# Designing a minibinder for a Sphingobacterium SRPBCC protein

The surface this binder covers combines a helical stretch, a few strand residues and neighboring loops. It offers aromatic rings and methionines, interspersed with polar and acidic side chains. It belongs to an SRPBCC domain-containing protein from Sphingobacterium.

Target sequence: MEDQHFYQFDIQGNQLTIKRSYNGSLAQVWRAYTDAEILDLWWAPKPWKCETKYQDFVPGGTWLYAMKGPENETHWSIFKYNTINPQESFSGTDAFTDEQGHINTSFPQSNWNTSFEEKDNGTLVTNICTFENEDAMNQLLEMGFKEGYEMGQSNLDALLKEGF

Starting binder, 82 residues: MATLRELLRELKRAKAEILRRKDLSPQERFALYFDFVMKFHDAAKEAGAANAADIVRIQRRVFPGVVFDGDDDYDFDDVDLR

Modelled complex:
């Protein structure tokens, strides 16, 4: 039996709106998006792996992590948390970086608002991702962001089936 | 220092190599694309691409979408690199 998921990927101006339901409780899905040990299990599109260097999950804190490819290709990113409303929403700024968290200005930065809502037999996650302008957004899209994010969403489906 | 024209040639070669990897799944081909495109955007900025729109325009001449379905000739002679 294949699960049907609500999914929407919408582009308006300099903003992406991504809505996706998951077959997991609010607490599980919240943890999957906020606990680095769980993020490391699903965030990267396979065969890439997510490896967290440091996470301080508080307002003003950071998540510094790498996506590592099968031949040790390594690309660093940072998420700087702004607001955190437990099991409701969080926000922050995402950027590509070096290993020390210095922002790489060759790539766009984005502002994220991620919210969580119970829906019948699962959890609906809404991501609103805002860029400086349309060109910055298009740069991220042309790097394959949509395809990579969808692969991560599928990884989370599988992880939720296994349980954690 | 690589020029944008040289980077375009390397991008075309990378696309052809990815498309030839019929032994790989679509997800594995995406993984090769991801590493390459990260390096390309970084190198293009260092080579003097003026902004994100220039990088995207150059890339779209070779990859008109991220999907690797094995098509499209590109004419990148018309890319304004001056």
């Amino acid at each position: 039996m294949e699960d049907q998921h609500f999914y929407q990927f919408d582009i308006q101006g300099n903003q992406l709106t991504i809505k996706r339901s998951y077959n997991g409780s609010l607490a599980q899905v919240w943890r999957a998006y906020t606990d680095a040990e769980i993020l490391d299990l699903w965030w990267a599109p396979k065969p890439w792996k997510c490896e967290t260097k440091y996470q301080d999950f508080v307002p003003g804190g950071t998540w510094l992590y790498a996506m590592k490819g099968p031949e040790n290709e390594t690309h660093w990113s940072i998420f700087k948390y702004n607001t955190i409303n437990p099991q409701e929403s969080f926000s922050g700024t995402d950027a590509f970086t070096d290993e020390q968290g210095h922002i790489n200005t060759s790539f766009p930065q984005s502002n994220w608002n991620t919210s969580f809502e119970e829906k019948d037999n699962g959890t609906l996650v809404t991501n609103i991702c805002t860029f400086e302008n349309e060109d910055a957004m298009n740069q991220l899209l042309e790097m394959g962001f949509k395809e990579g994010y969808e692969m991560g969403q599928s990884n989370l489906d599988a992880l939720l089936k296994e349980g954690f | 220092m690589a020029t944008l024209r040289e980077l375009l040639r390397e991008l075309k070669r990378a696309k052809a190599e990815i498309l030839r990897r019929k032994d790989l799944s679509p997800q594995e081909r995406f993984a090769l694309y991801f590493d390459f495109v990260m390096k390309f955007h970084d190198a293009a900025k260092e080579a003097g691409a003026a902004n994100a729109a220039d990088i995207v325009r150059i890339q779209r001449r070779v990859f008109p979408g991220v999907v690797f379905d094995g098509d499209d000739d590109y004419d990148f002679d018309d890319v304004d690199l001056r």

All structures and binding effects here are computed predictions rather than experimental measurements. Each mutant is built from and compared with the incumbent, the best design so far. Mutations are always in the binder, which meets the target mainly through helices 2 and 3.

## F to Y at position 34, A to Y at position 53

F34, in helix 2, rests against target W48 and M67, while A53, in helix 3, touches target D135. With tyrosine at both, the modelled interaction gets weaker. Each keeps its partners, but binder A31 and V66 lose packing contacts. The extra bulk may disturb the fit, though neither mutation can be singled out.

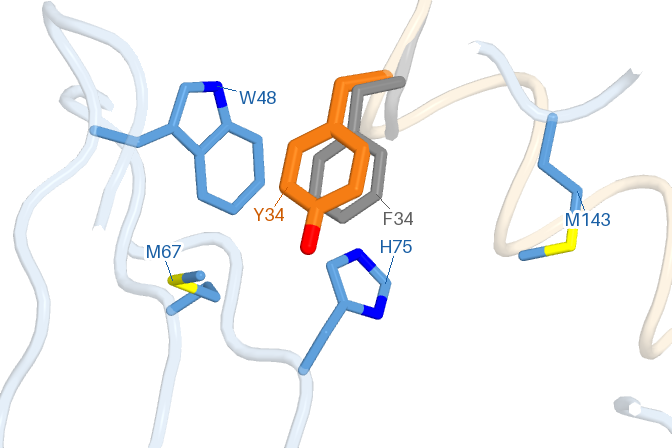
F to Y at position 34 near W48, M67, H75 and M143, with the old side chain gray, the new one orange and target residues blue. The close-ups each come from a single predicted structure, whose polar contacts are dashed; the text goes by what most predictions agree on, which may be fewer bonds.

## M to Q at position 38

M38, in helix 2, lies against target H75, F96 and F107. Predicted binding is much weaker with glutamine, and the mutant cannot be placed reliably. A polar amide probably suits these rings less well than methionine's nonpolar chain.

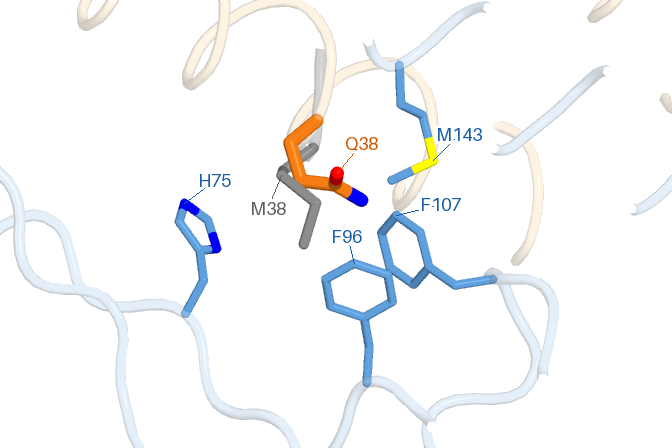
M to Q at position 38, overlaid on the earlier pose, with target H75, F96, F107 and M143.

## V to Y at position 56

V56, in helix 3, contacts target Q139 and E142. The tyrosine mutant is disfavored by the calculation. Its ring also reaches target D135 and N138, but binder A52 leaves D135 and Q139 for T105 and F107. The large side chain seems to displace its helix.

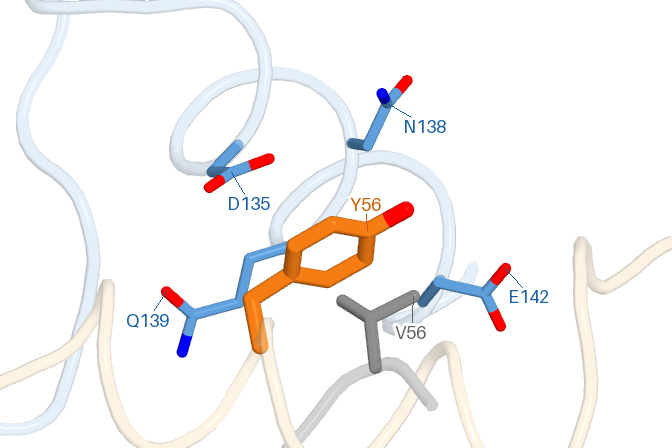
V to Y at position 56, with target D135, N138, Q139 and E142.

## M to V at position 38, P to N at position 64

M38 sits among the target's three rings, whereas P64, in a loop, has no lasting target contact. This mutant is expected to be a stronger binder and becomes the incumbent. V38 keeps H75 and F107 but gives up F96, and N64 makes no persistent contact. Valine preserves the nonpolar character, but the contacts do not explain the gain, which could come from either mutation.

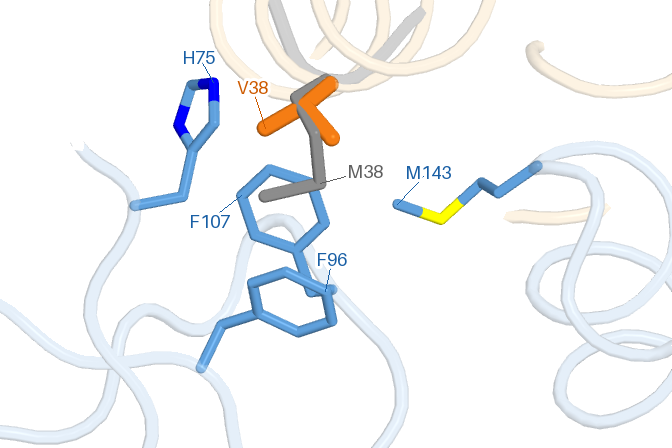
M to V at position 38, with target H75, F96, F107 and M143.

## A to S at position 53

The methyl group of A53 touches target D135. Serine is inferior by the score. It keeps the contact without adding a hydrogen bond, so its hydroxyl may bring no benefit to offset serine's lower helix propensity.

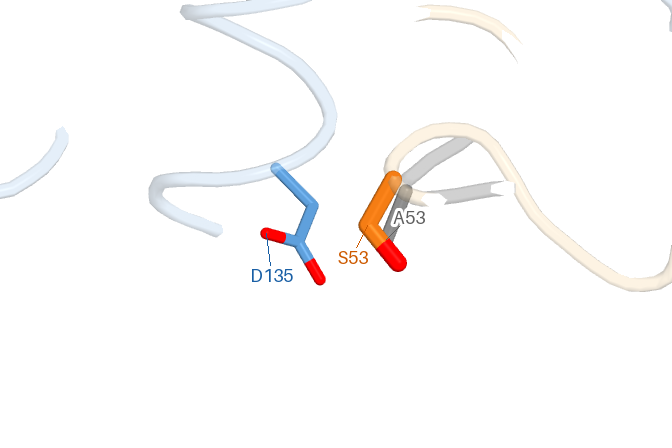
A to S at position 53, beside target D135.

## F to L at position 34, K to H at position 45

F34 leans on target W48. K45, also in helix 2, touches target S106 and hydrogen bonds to the backbone of T105. Together these mutations weaken predicted binding. L34 still meets W48 and H45 still meets S106, but the hydrogen bond disappears. That loss, or the smaller surface of leucine, could be responsible.

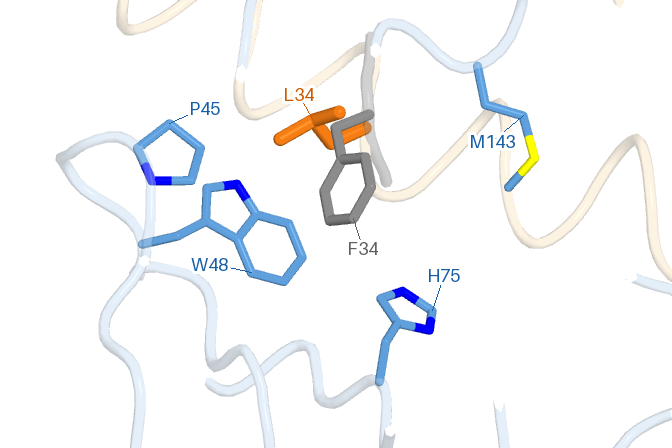
F to L at position 34, with target P45, W48, H75 and M143.

## Q to A at position 27, D to I at position 35

In helix 2, Q27 contacts target M151. D35 touches target W48 and hydrogen bonds to H75, while lying close to the like charge of E73. The modelled interaction gets far weaker. The new residues retain the packing partners, but the binder shifts, losing the H75 bond and the backbone bond from its A31 to target W48. Those bonds may matter more than relieving charge repulsion, although position 27 could contribute.

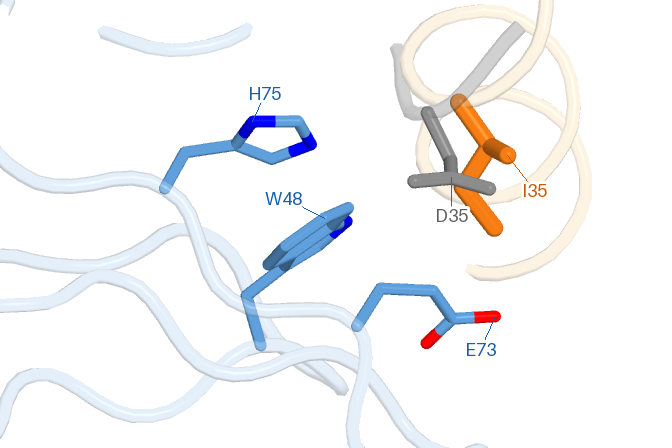
D to I at position 35, with target W48, E73 and H75.

## D to N at position 35, R to N at position 60

D35 bonds to target H75, and R60, in helix 3, forms a salt bridge with target E142. The calculation strongly disfavors the double asparagine mutant and finds no dependable placement for it. Asparagine cannot supply the salt bridge and may pair differently with H75; either could be costly.

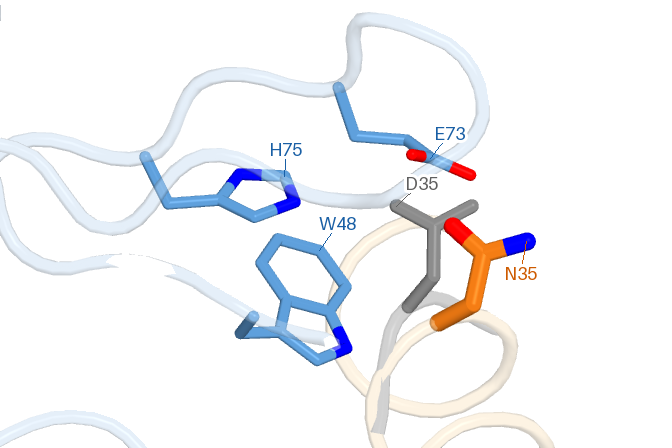
D to N at position 35, with target W48, E73 and H75.

## R to H at position 60

Here only R60, the partner of target E142, changes. The mutant is expected to be a much weaker binder. H60 touches and hydrogen bonds to E142, but the salt bridge is gone. A short, mostly neutral histidine apparently cannot replace arginine's reach and charge.

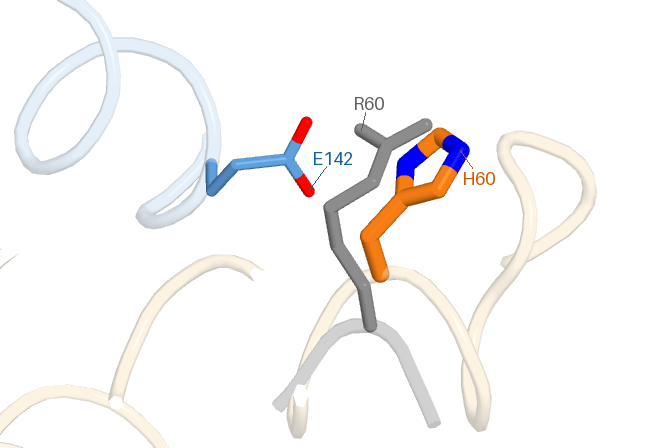
R to H at position 60, beside target E142.

## F to K at position 34

F34 presents its ring to target W48. With lysine, predicted binding is far weaker, and the binder's position becomes uncertain. The likely cost is trading aromatic packing for a charge in largely nonpolar surroundings.

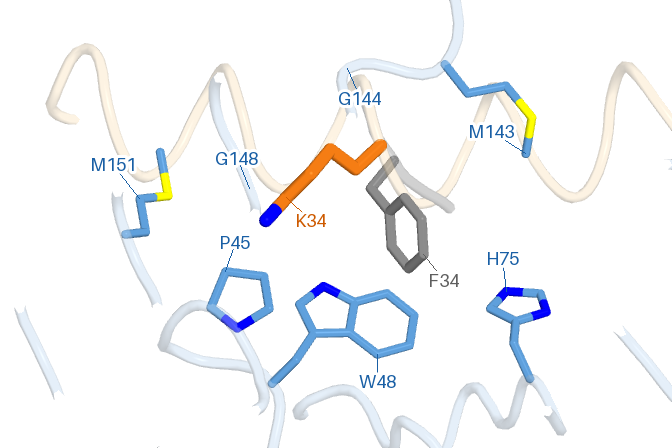
F to K at position 34, overlaid on the earlier pose, with nearby target residues including W48, H75 and M143.

## V to M at position 38, H to T at position 41

V38 touches target H75 and F107. H41, a turn along helix 2, contacts target F107, Q139 and M143 and hydrogen bonds to Q139. By the score, this mutant is inferior. M38 regains F96, but T41 reaches only S106 and F107. Losing histidine's link to the target helix is a plausible cause, though the return to methionine may also count.

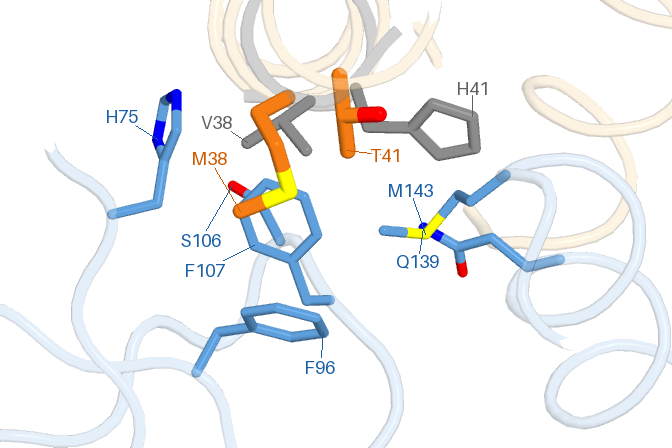
V to M at position 38 and H to T at position 41, with target H75, F96, S106, F107, Q139 and M143.

## Q to M at position 27, A to E at position 31

Q27 meets target M151. A31, in helix 2, nestles against target P47 and W48, with a backbone hydrogen bond to W48. The modelled interaction becomes much weaker, leaving no trustworthy arrangement. Glutamate may be too large and charged for this close approach, but its effect is not separated from methionine's.

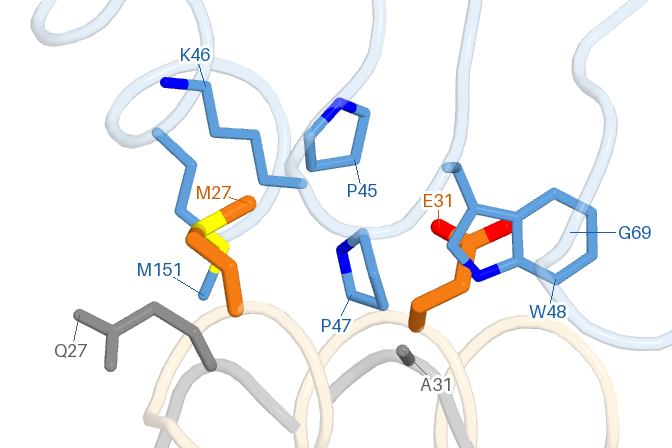
Q to M at position 27 and A to E at position 31, overlaid on the earlier pose, with target residues including P47, W48 and M151.

## A to G at position 31

This mutation removes the methyl group facing target P47 and W48. The calculation favors it, making this the new incumbent. G31 only grazes W48 and the backbone bond is lost, while binder E28 gains contact with P47. Removing the side chain may let the helix settle better against the target loop.

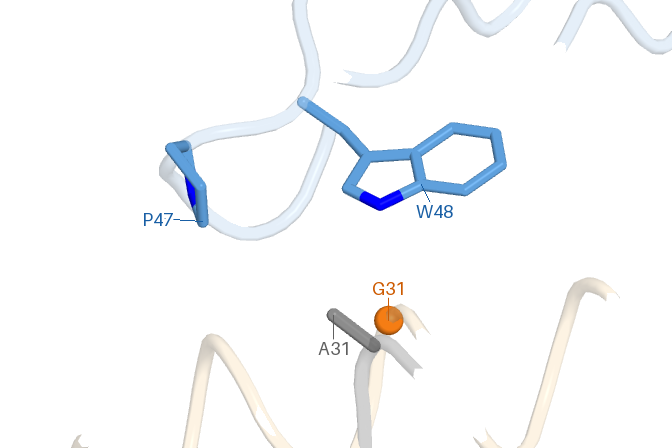
A to G at position 31, with target P47 and W48.

## P to Y at position 26, F to W at position 34

P26, in helix 2, scarcely reaches target M151, and F34 now contacts target W48 and H75. Predicted binding is stronger, so both mutations carry forward. Y26 rests on M151, and W34 spans W48, M67, H75 and F96. Both larger rings plausibly improve packing, and their shares of the gain are unknown.

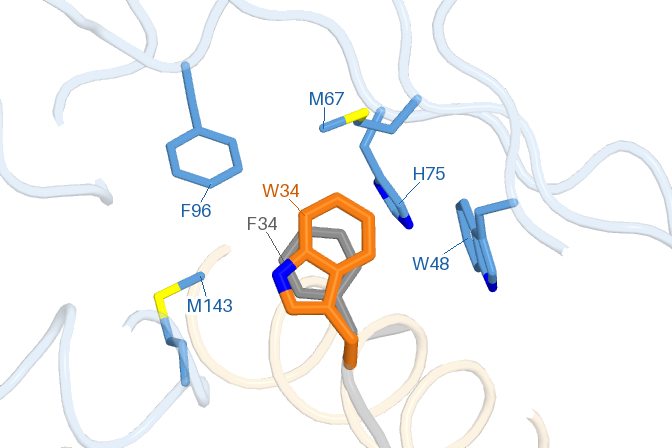
F to W at position 34, with target W48, M67, H75, F96 and M143.

## V to L at position 37, A to L at position 53

V37, in helix 2, touches target M143, and A53 touches target D135. The double leucine mutant is far inferior by the score and has no well-defined position on the target. Either larger side chain might crowd an already snug contact.

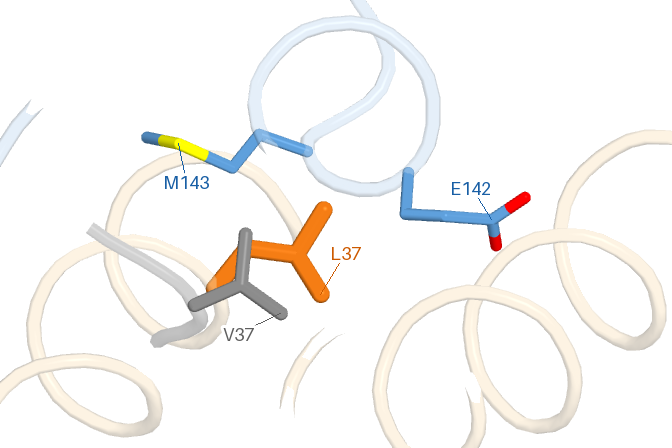
V to L at position 37, with target E142 and M143.

## Q to W at position 27, Q to N at position 59

Q27 lies against target M151, while Q59, in helix 3, touches target E142 and hydrogen bonds to its backbone. A much weaker binder is expected, and its placement is unresolved. Tryptophan may be too bulky, or asparagine too short to keep the bond.

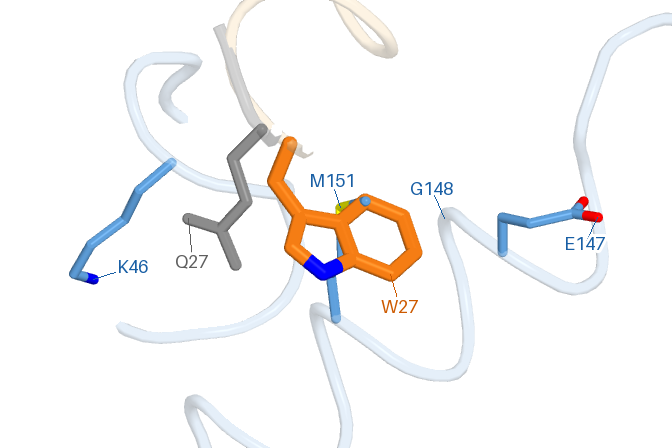
Q to W at position 27, overlaid on the earlier pose, with target K46, E147, G148 and M151.

## H to T at position 41, D to S at position 42

H41 links target F107, Q139 and M143. Its neighbor D42 touches F107, hydrogen bonds to target N104 and makes a backbone bond with S106. The pair of mutations is heavily disfavored by the calculation, which yields no reliable complex. Shortening both side chains probably strips polar anchors from this end of helix 2.

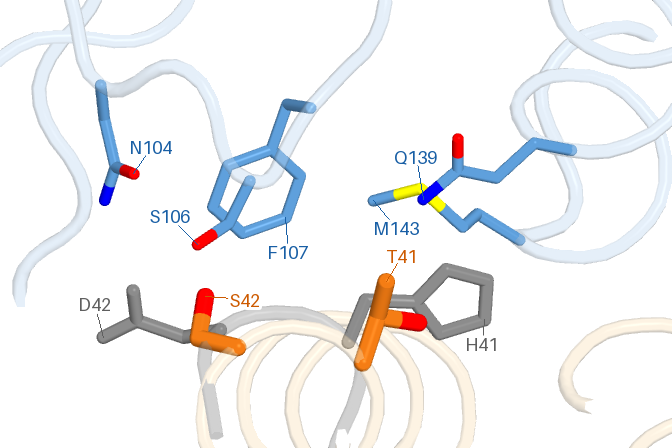
H to T at position 41 and D to S at position 42, overlaid on the earlier pose, with target N104, S106, F107, Q139 and M143.

## What the predictions favor

The best design carries Y26, G31, W34, V38 and N64. Its interface is modelled with confidence, and its predicted binding is much stronger than the starting design's.

Final binder: MATLRELLRELKRAKAEILRRKDLSYQERFGLYWDFVVKFHDAAKEAGAANAADIVRIQRRVFNGVVFDGDDDYDFDDVDLR

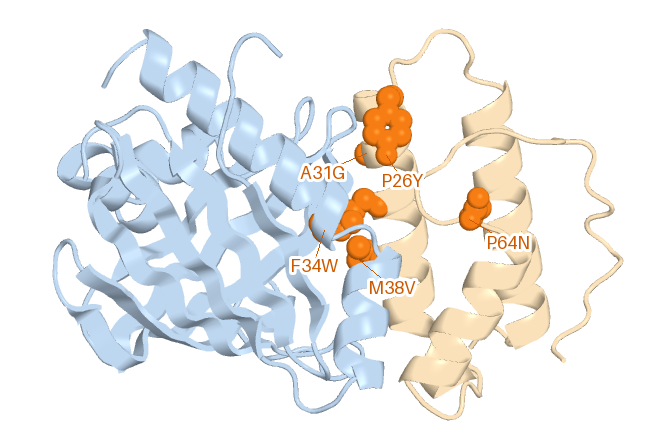
The final complex, with the target pale blue, the binder pale orange and side chains that differ from the start as orange spheres.

The predictions favor a nonpolar core along binder helix 2: a large aromatic at 34 by target W48, small hydrophobics at 37 and 38 near M143, and glycine at 31 facing the loop. Binder Y26 and the unvaried F30 cover target M151.

Around that core, they favor keeping the polar partners, most clearly binder R60 with target E142. Binder D35, H41, D42 and Q59, bonded respectively to target H75, Q139, N104 and the E142 backbone, also look worth retaining, although each was changed only alongside another mutation.

Single mutations argue against lysine at 34, glutamine at 38, serine at 53, tyrosine at 56 and histidine at 60. Paired mutations suggest, less firmly, keeping glutamine at 27 and avoiding extra bulk at 31, 37 and 53.